Design review of a minibinder against a bacterial mRNA interferase

The starting design was a 78-residue minibinder that laid two helices against its target, a bacterial mRNA interferase. Every structure and binding effect described here was inferred by computation, not observed.

Target sequence: MTHGEIWTIDFGQPVGSLPSKIRPVVVMQNDLLGIKDLNTVVVIPFTSNLDRADFEPNILIEKEETGLSKDSVAVIHLIGAVNKFCLEKKVSRLSEENYQKLVEAVVKLVANE

Starting binder sequence: MSIFRRLYRIKRRFFRALVREYRRRLAAKAAGEPDDADDEDLEQLLEDIEMMADFLAAHLEFMLQQAGEDEDEDEDED

The binder's first helix ran past target Phe55, His77, Leu78 and Leu109. Its second helix covered a nonpolar patch formed by target Phe11, Pro45 and Leu78, and offered acidic side chains to target Lys21, Arg23 and Arg52.

The first variant changed Glu47 to Asp in the second helix, where the glutamate formed a salt bridge with target Lys21. Its predicted hold was firmer than the starting design's, and it became the working design. Asp47 kept that bridge, added one to target Arg23 and hydrogen-bonded to that residue through the backbone. The shorter side chain probably placed its charge better between the two basic residues.

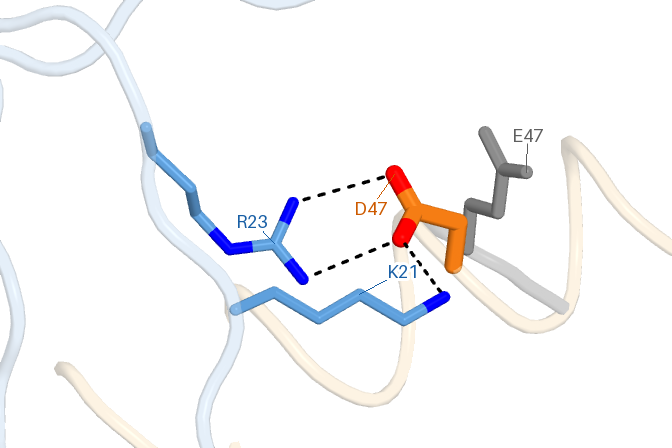
Glu47 to Asp beside target Lys21 and Arg23, with the old side chain in gray, the new one in orange and target residues in blue. In every panel, a dashed line is a polar contact in that particular model; only those that persist from model to model count as bonds in the text.

Next came Lys11 to Gly in the first helix. The lysine had rested against target His77 and Leu78 and hydrogen-bonded to the backbone of target Ile79. Predicted affinity exceeded the working design's, and the swap was kept. Gly11 made a backbone-to-backbone hydrogen bond with target His77, suggesting that losing the side chain let the helix approach more closely. Binder Phe4, Phe14 and Leu18 gained contacts, while Ile3 and Leu7 lost some and Asp47 gave up its backbone bond.

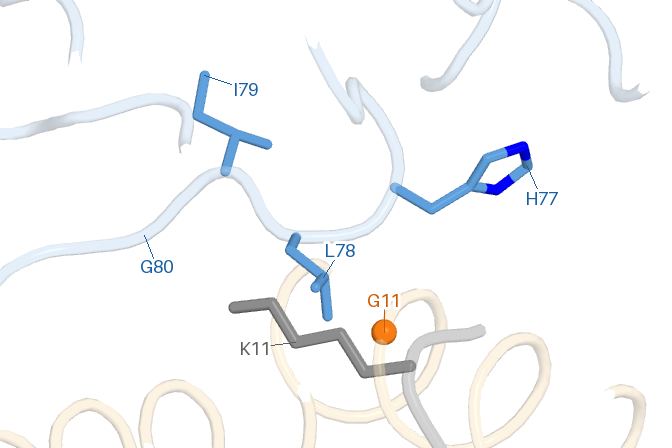
Lys11 to Gly near target His77, Leu78, Ile79 and Gly80.

Binder Phe55 to Met was then paired with Gln65 to Arg. The ring lay against target Ile9, Phe11, Arg23, Val25 and Pro45, while the glutamine only grazed target Asn83. The computed binding call was much weaker, and the pair was dropped. The binder could not be placed reliably. Position 55, with its broad contact, was the likelier cause.

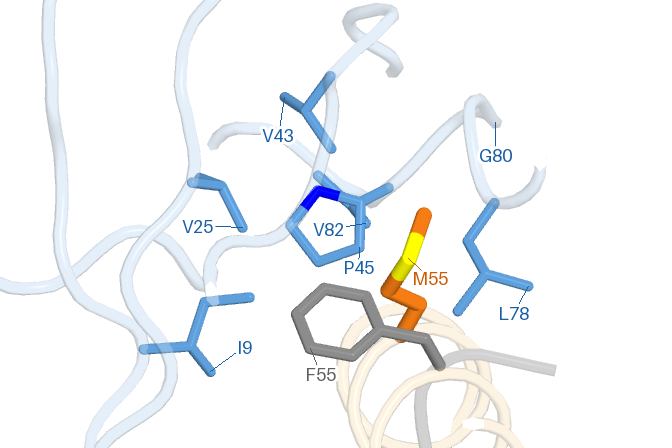
Binder Phe55 to Met among target Ile9, Val25, Val43, Pro45, Leu78, Gly80 and Val82.

Another variant combined Phe14 to Trp with Asp47 to Gln. Phe14 touched target Phe55, Val75 and His77, and Asp47 bridged to target Arg23. The modelled hold was looser, so the working design stood. Trp14 lost target Val75, Gln47 found no lasting partner, and the Gly11 backbone bond disappeared. Removing the charge beside an arginine plausibly hurt, although the swaps were not separated.

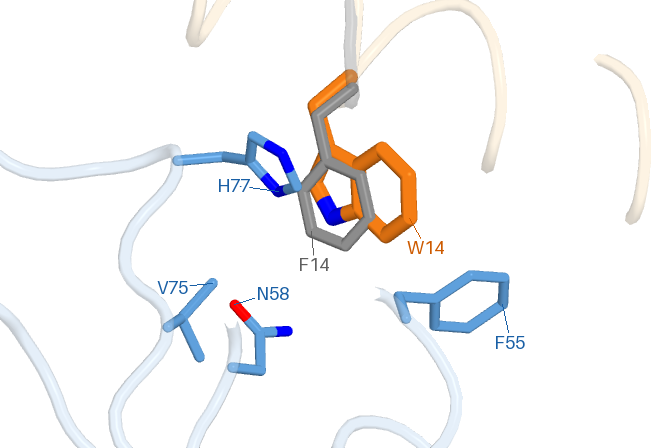
Phe14 to Trp near target Phe55, Asn58, Val75 and His77.

Binder Phe55 to Met was also tried alone, replacing the ring on the patch around target Phe11 and Pro45. Predicted affinity trailed the working design's by a wide margin, and the swap was not kept. No dependable binding position emerged. With these neighbors, a flexible methionine apparently could not stand in for the ring.

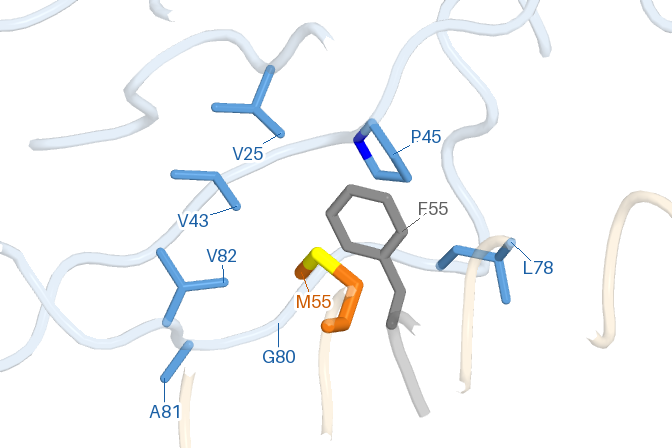
Binder Phe55 to Met with target Val25, Val43, Pro45, Leu78, Gly80, Ala81 and Val82.

Asp54 to Gln came with Gln65 to Arg. Asp54 leaned on target Phe11, and Gln65 brushed target Asn83. Binding was predicted to improve, and both swaps were carried forward. Gln54 stayed against target Phe11, while Arg65 had no persistent contact. Binder Phe4 and Leu7 reached target Leu33, and binder His59 reached target Ile79. A neutral amide may suit an aromatic neighbor better than a charge does, but neither swap could be credited alone.

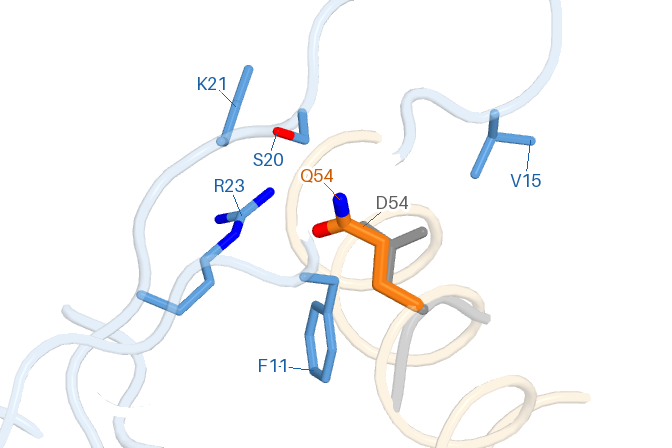
Asp54 to Gln near target Phe11, Val15, Ser20, Lys21 and Arg23.

Phe4 to Met and Glu50 to Phe followed. Phe4 sat against target Leu33 and Ile35, and Glu50 skimmed target Leu18 and Lys21. The predicted hold was far looser than the working design's, and both were discarded. The model could not settle on a placement. Either losing the first helix's ring or trading an acid for a ring near basic target residues could have been responsible.

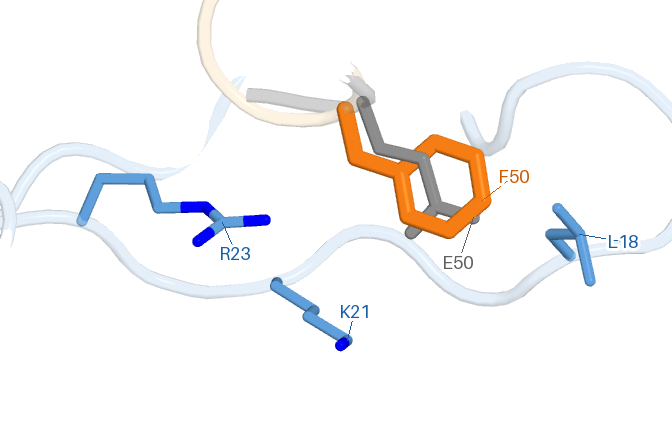
Glu50 to Phe, laid onto the earlier design's pose, near target Leu18, Lys21 and Arg23.

One variant changed Asp48 to Glu, Met51 to Phe, Phe55 to Tyr and Phe62 to Tyr along the second helix. Asp48 hydrogen-bonded to target Thr47 and Asn49 and bridged to target Arg52. Met51 met target Arg23 and Pro45, binder Phe55 covered the nonpolar patch, and Phe62 met target Thr40 and Ala81. Computed affinity fell far short of the working design's, which was retained. No credible complex formed, perhaps because every swap enlarged a side chain on a closely fitted face.

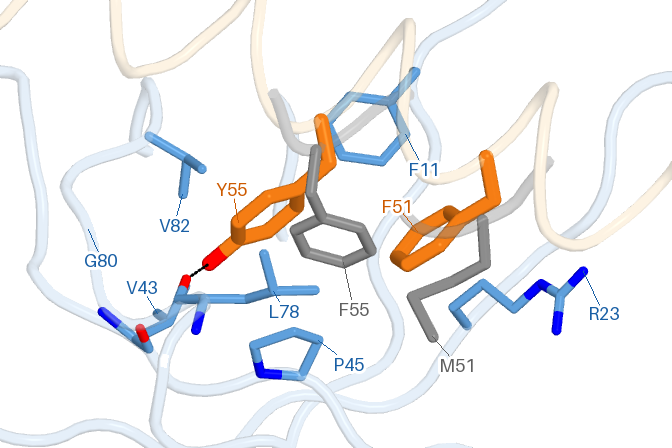
Binder Phe55 to Tyr and Met51 to Phe among target Phe11, Arg23, Val43, Pro45, Leu78, Gly80 and Val82.

Met52 to Ala was then combined with binder Phe55 to Met. Met52 touched target Leu78, and the ring still lay on the patch around target Phe11. The prediction was for improved binding, and this became the working design. Ala52 kept target Leu78, and Met55 met target Phe11, Val43, Pro45 and Leu78. Binder Glu50 gained a bridge to target Arg23 and Ala58 reached target Val82, though Leu56 and His59 lost contacts. Trimming position 52 may have let the helix settle in a way that suited methionine. However, Gln54 and Arg65 had also arrived since Met55 was tried alone.

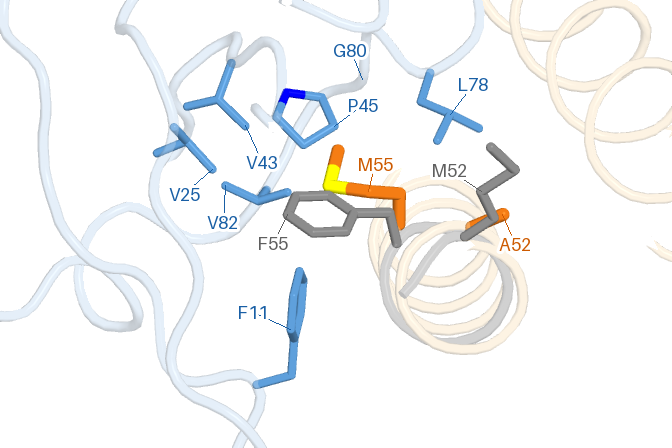
Binder Phe55 to Met and Met52 to Ala with target Phe11, Val25, Val43, Pro45, Leu78, Gly80 and Val82.

The next variant carried Arg6 to Leu, Leu7 to Ile, Gln44 to Asp and Leu60 to Ala. Arg6 bridged to target Glu113 and hydrogen-bonded to the backbone of target Val110, while Leu7 touched target Leu33 and Ile79. Gln44 grazed target Asn49, and Leu60 had no regular partner. The modelled hold was firmer, and all four were kept. Leu6 rested against target Glu113, the other three positions behaved as before, and Met55 added target Gly80. With polar bonds lost and little gained, the contacts did not explain the improvement.

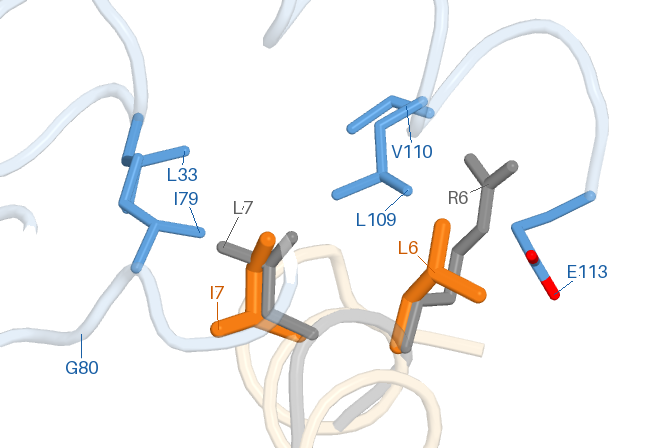
Leu7 to Ile and Arg6 to Leu near target Leu33, Ile79, Gly80, Leu109, Val110 and Glu113.

Arg24 to Ala, Asp38 to Ala, Leu45 to Thr and Gly68 to Ile were tried together. Of these, only Leu45, in the second helix, touched the target, lightly, at Asn49 and Arg52. Predicted affinity was far below the working design's, and the set was dropped. The binder had no reliable placement, which so little direct contact could not explain.

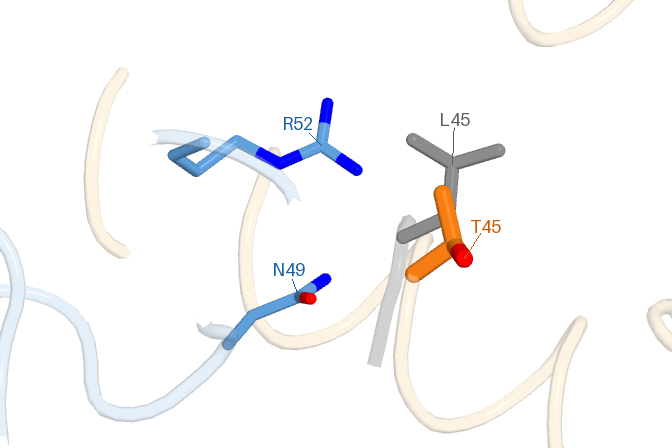
Leu45 to Thr, laid onto the earlier design's pose, near target Asn49 and Arg52.

Asp38 to Ala, in the connecting loop and clear of the target, was then paired with Leu45 to Val at the same light contact. Binding was predicted to weaken greatly, so the working design stayed. Again no trustworthy pose appeared, possibly because the binder's own fold was disturbed.

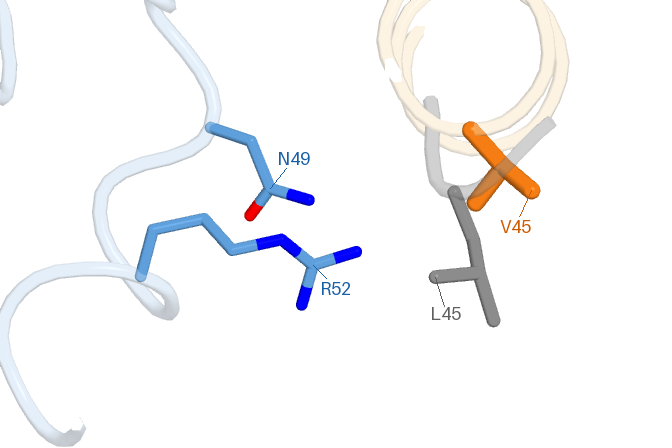
Leu45 to Val near target Asn49 and Arg52.

Leu45 to Val was also combined with Asp74 to Asn, which replaced an acid with no lasting target contact. The computed hold was far looser, and the pair was set aside. The placement was again uncertain. Replacing Leu45 was common to these three variants, though never isolated. Valine and threonine branch close to the backbone and favor helices less than leucine, so they may have unsettled the second helix.

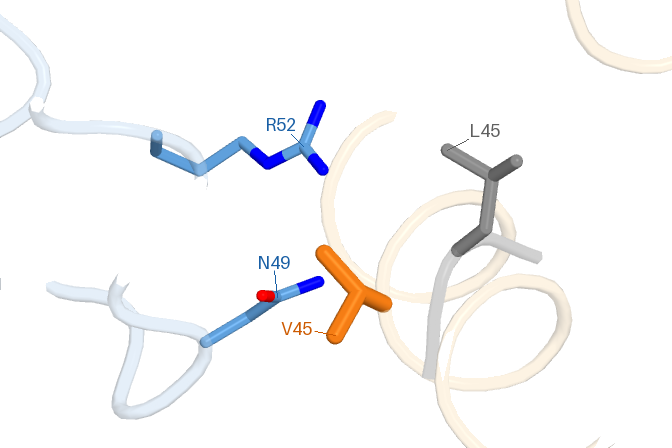
Leu45 to Val, laid onto the earlier design's pose, beside target Asn49 and Arg52.

Phe15 to Lys altered a first-helix residue that did not engage the target. Predicted affinity roughly equaled the working design's, and the swap was not adopted. Lys15 also stayed clear, which probably explained the tolerance, although binder Leu18 and Asp48 picked up contacts.

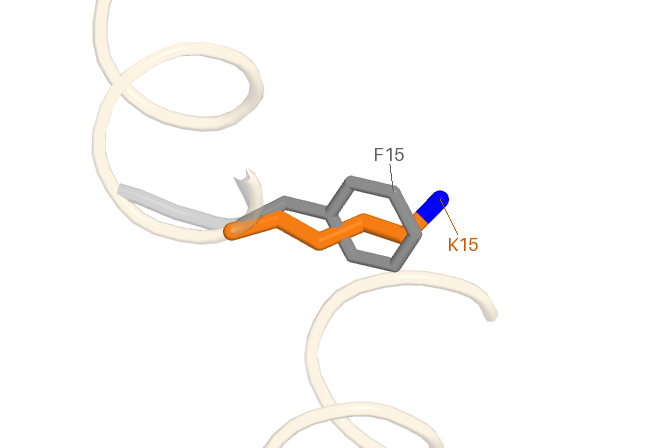
Phe15 to Lys, with no target residue close enough to draw.

Arg25 to Lys and Glu75 to Leu changed one residue in each helix, neither in regular contact with the target. The computed binding call was essentially unchanged, and the working design remained. Neither new side chain engaged the target, and a new bridge from binder Glu21 to target Arg52 brought no evident benefit.

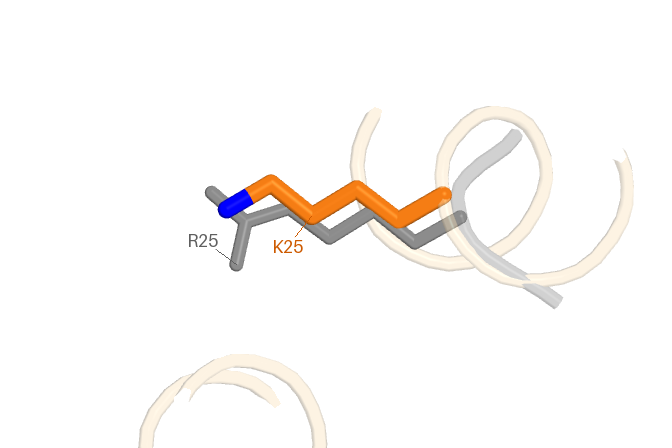
Arg25 to Lys, with no target residue near enough to show.

A first-helix variant made Ile3 to Met, Phe4 to Asp, Ile7 to Met and Phe14 to Trp. Ile3 touched target Val110, Phe4 target Leu33 and Ile35, and Ile7 target Leu33 and Ile79. Phe14 lay against target Phe55, Val75, His77 and Leu78. The predicted hold was neither firmer nor looser, and none was kept. Asp4 let go of the target and Asp48 lost its salt bridge, but Met7 kept its partners, Met3 added target Leu33 and Trp14 added target Arg52. Gains and losses may have cancelled.

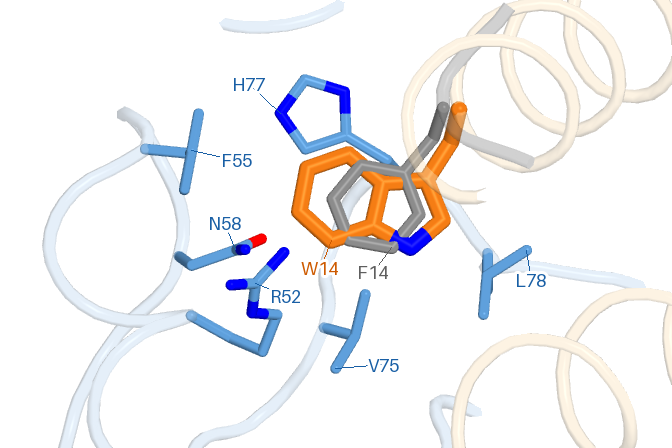
Phe14 to Trp among target Arg52, Phe55, Asn58, Val75, His77 and Leu78.

Phe4 to Val, Ile10 to Trp, Gly11 to Leu and Gln54 to Trp came next. Phe4 met target Leu33 and Ile35, and Ile10 met target His77, Leu109 and Glu113. Gly11 skimmed target His77 and Leu78, while Gln54 touched target Phe11 and hydrogen-bonded to target Arg23. Modelled affinity trailed far behind the working design's, and the variant was discarded. No convincing complex formed, perhaps because the three larger side chains crowded the interface.

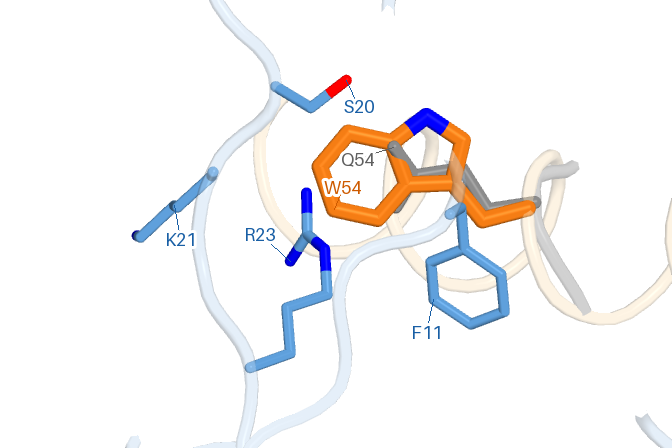
Gln54 to Trp, laid onto the earlier design's pose, near target Phe11, Ser20, Lys21 and Arg23.

Glu33 to Arg reversed a charge in the binder's loop, at a position without a target partner. Binding was predicted to stay about the same, so the working design stood. Arg33 found no partner either, suggesting that charge mattered little there.

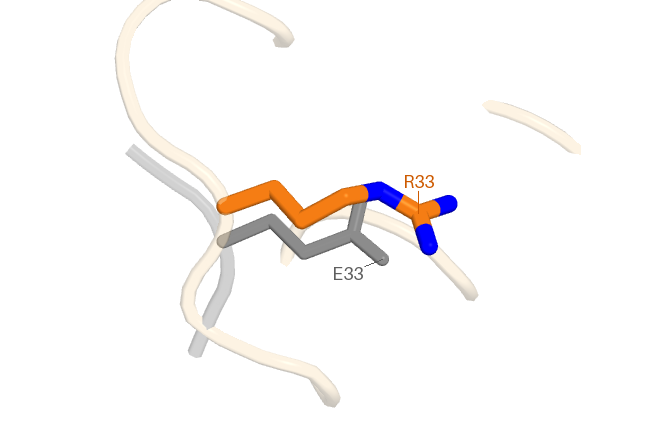
Glu33 to Arg, with no target residue within drawing range.

Another variant combined Gly11 to Gln, Phe14 to Glu, Gln54 to Pro and His59 to Tyr. Gly11 and Phe14 lay by target His77 and Leu78, and Gln54 by target Phe11 and Arg23. His59 touched target Gly80 and hydrogen-bonded to the backbone of target Ala81. The predicted hold was far looser, and the swaps were dropped. The binder shifted, with Gln11 and Tyr59 bonding to target backbone and Glu14 bridging to target Arg52. Those bonds apparently could not offset the lost aromatic packing, lost contacts with target Ile35 and Glu113, and a helix-disrupting proline.

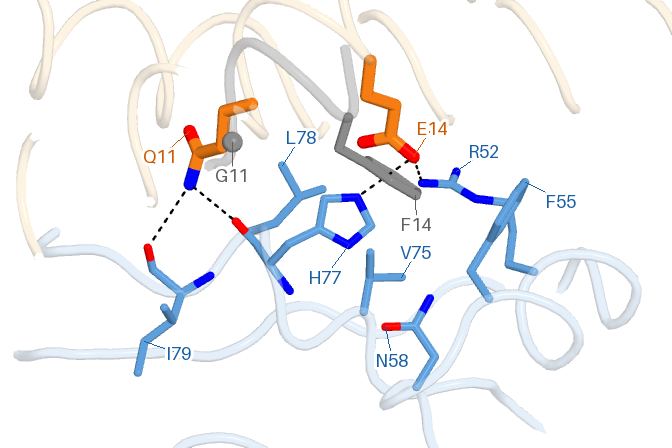
Phe14 to Glu and Gly11 to Gln near target Arg52, Phe55, Asn58, Val75, His77, Leu78 and Ile79.

The best design overall was the working design, which had a confidently modelled interface and was predicted to bind far better than the start. It carried Leu6, Ile7, Gly11, Asp44, Asp47, Ala52, Gln54, Met55, Ala60 and Arg65.

Final binder sequence: MSIFRLIYRIGRRFFRALVREYRRRLAAKAAGEPDDADDEDLEDLLDDIEMAAQMLAAHAEFMLRQAGEDEDEDEDED

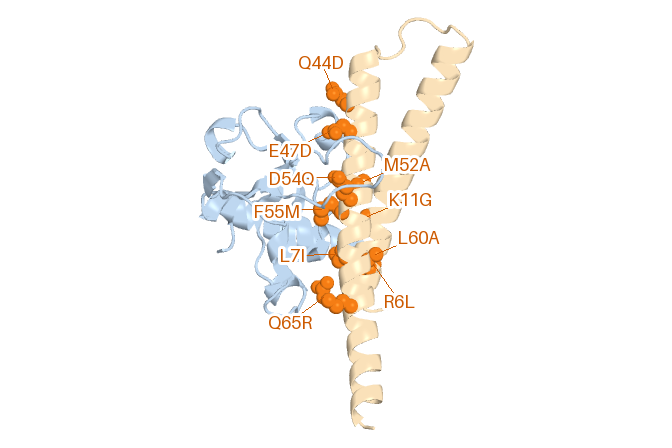
The final complex, with the target in pale blue, the binder in pale orange and side chains that differ from the start as orange spheres.

The predictions favored a binder with a close nonpolar fit bordered by acids. On the second helix, Met51, Ala52, Met55 and Ala58 covered the patch around target Phe11, Pro45 and Leu78, with Phe62 beside target Ala81. Met55 was favored only alongside Ala52, Gln54 and Arg65. Asp47, Asp48 and Glu50 matched target Lys21, Arg23 and Arg52. On the first helix, the favored arrangement put nonpolar side chains at positions 3, 4, 7 and 10, glycine at 11 beside target His77, and an aromatic ring at 14.

The predictions argued against variants that enlarged several interface residues at once, neutralized Asp47, put proline in the second helix or replaced Leu45 with valine or threonine, although each warning came from combined swaps. Changes at binder positions 15, 25, 33 and 75 made little predicted difference.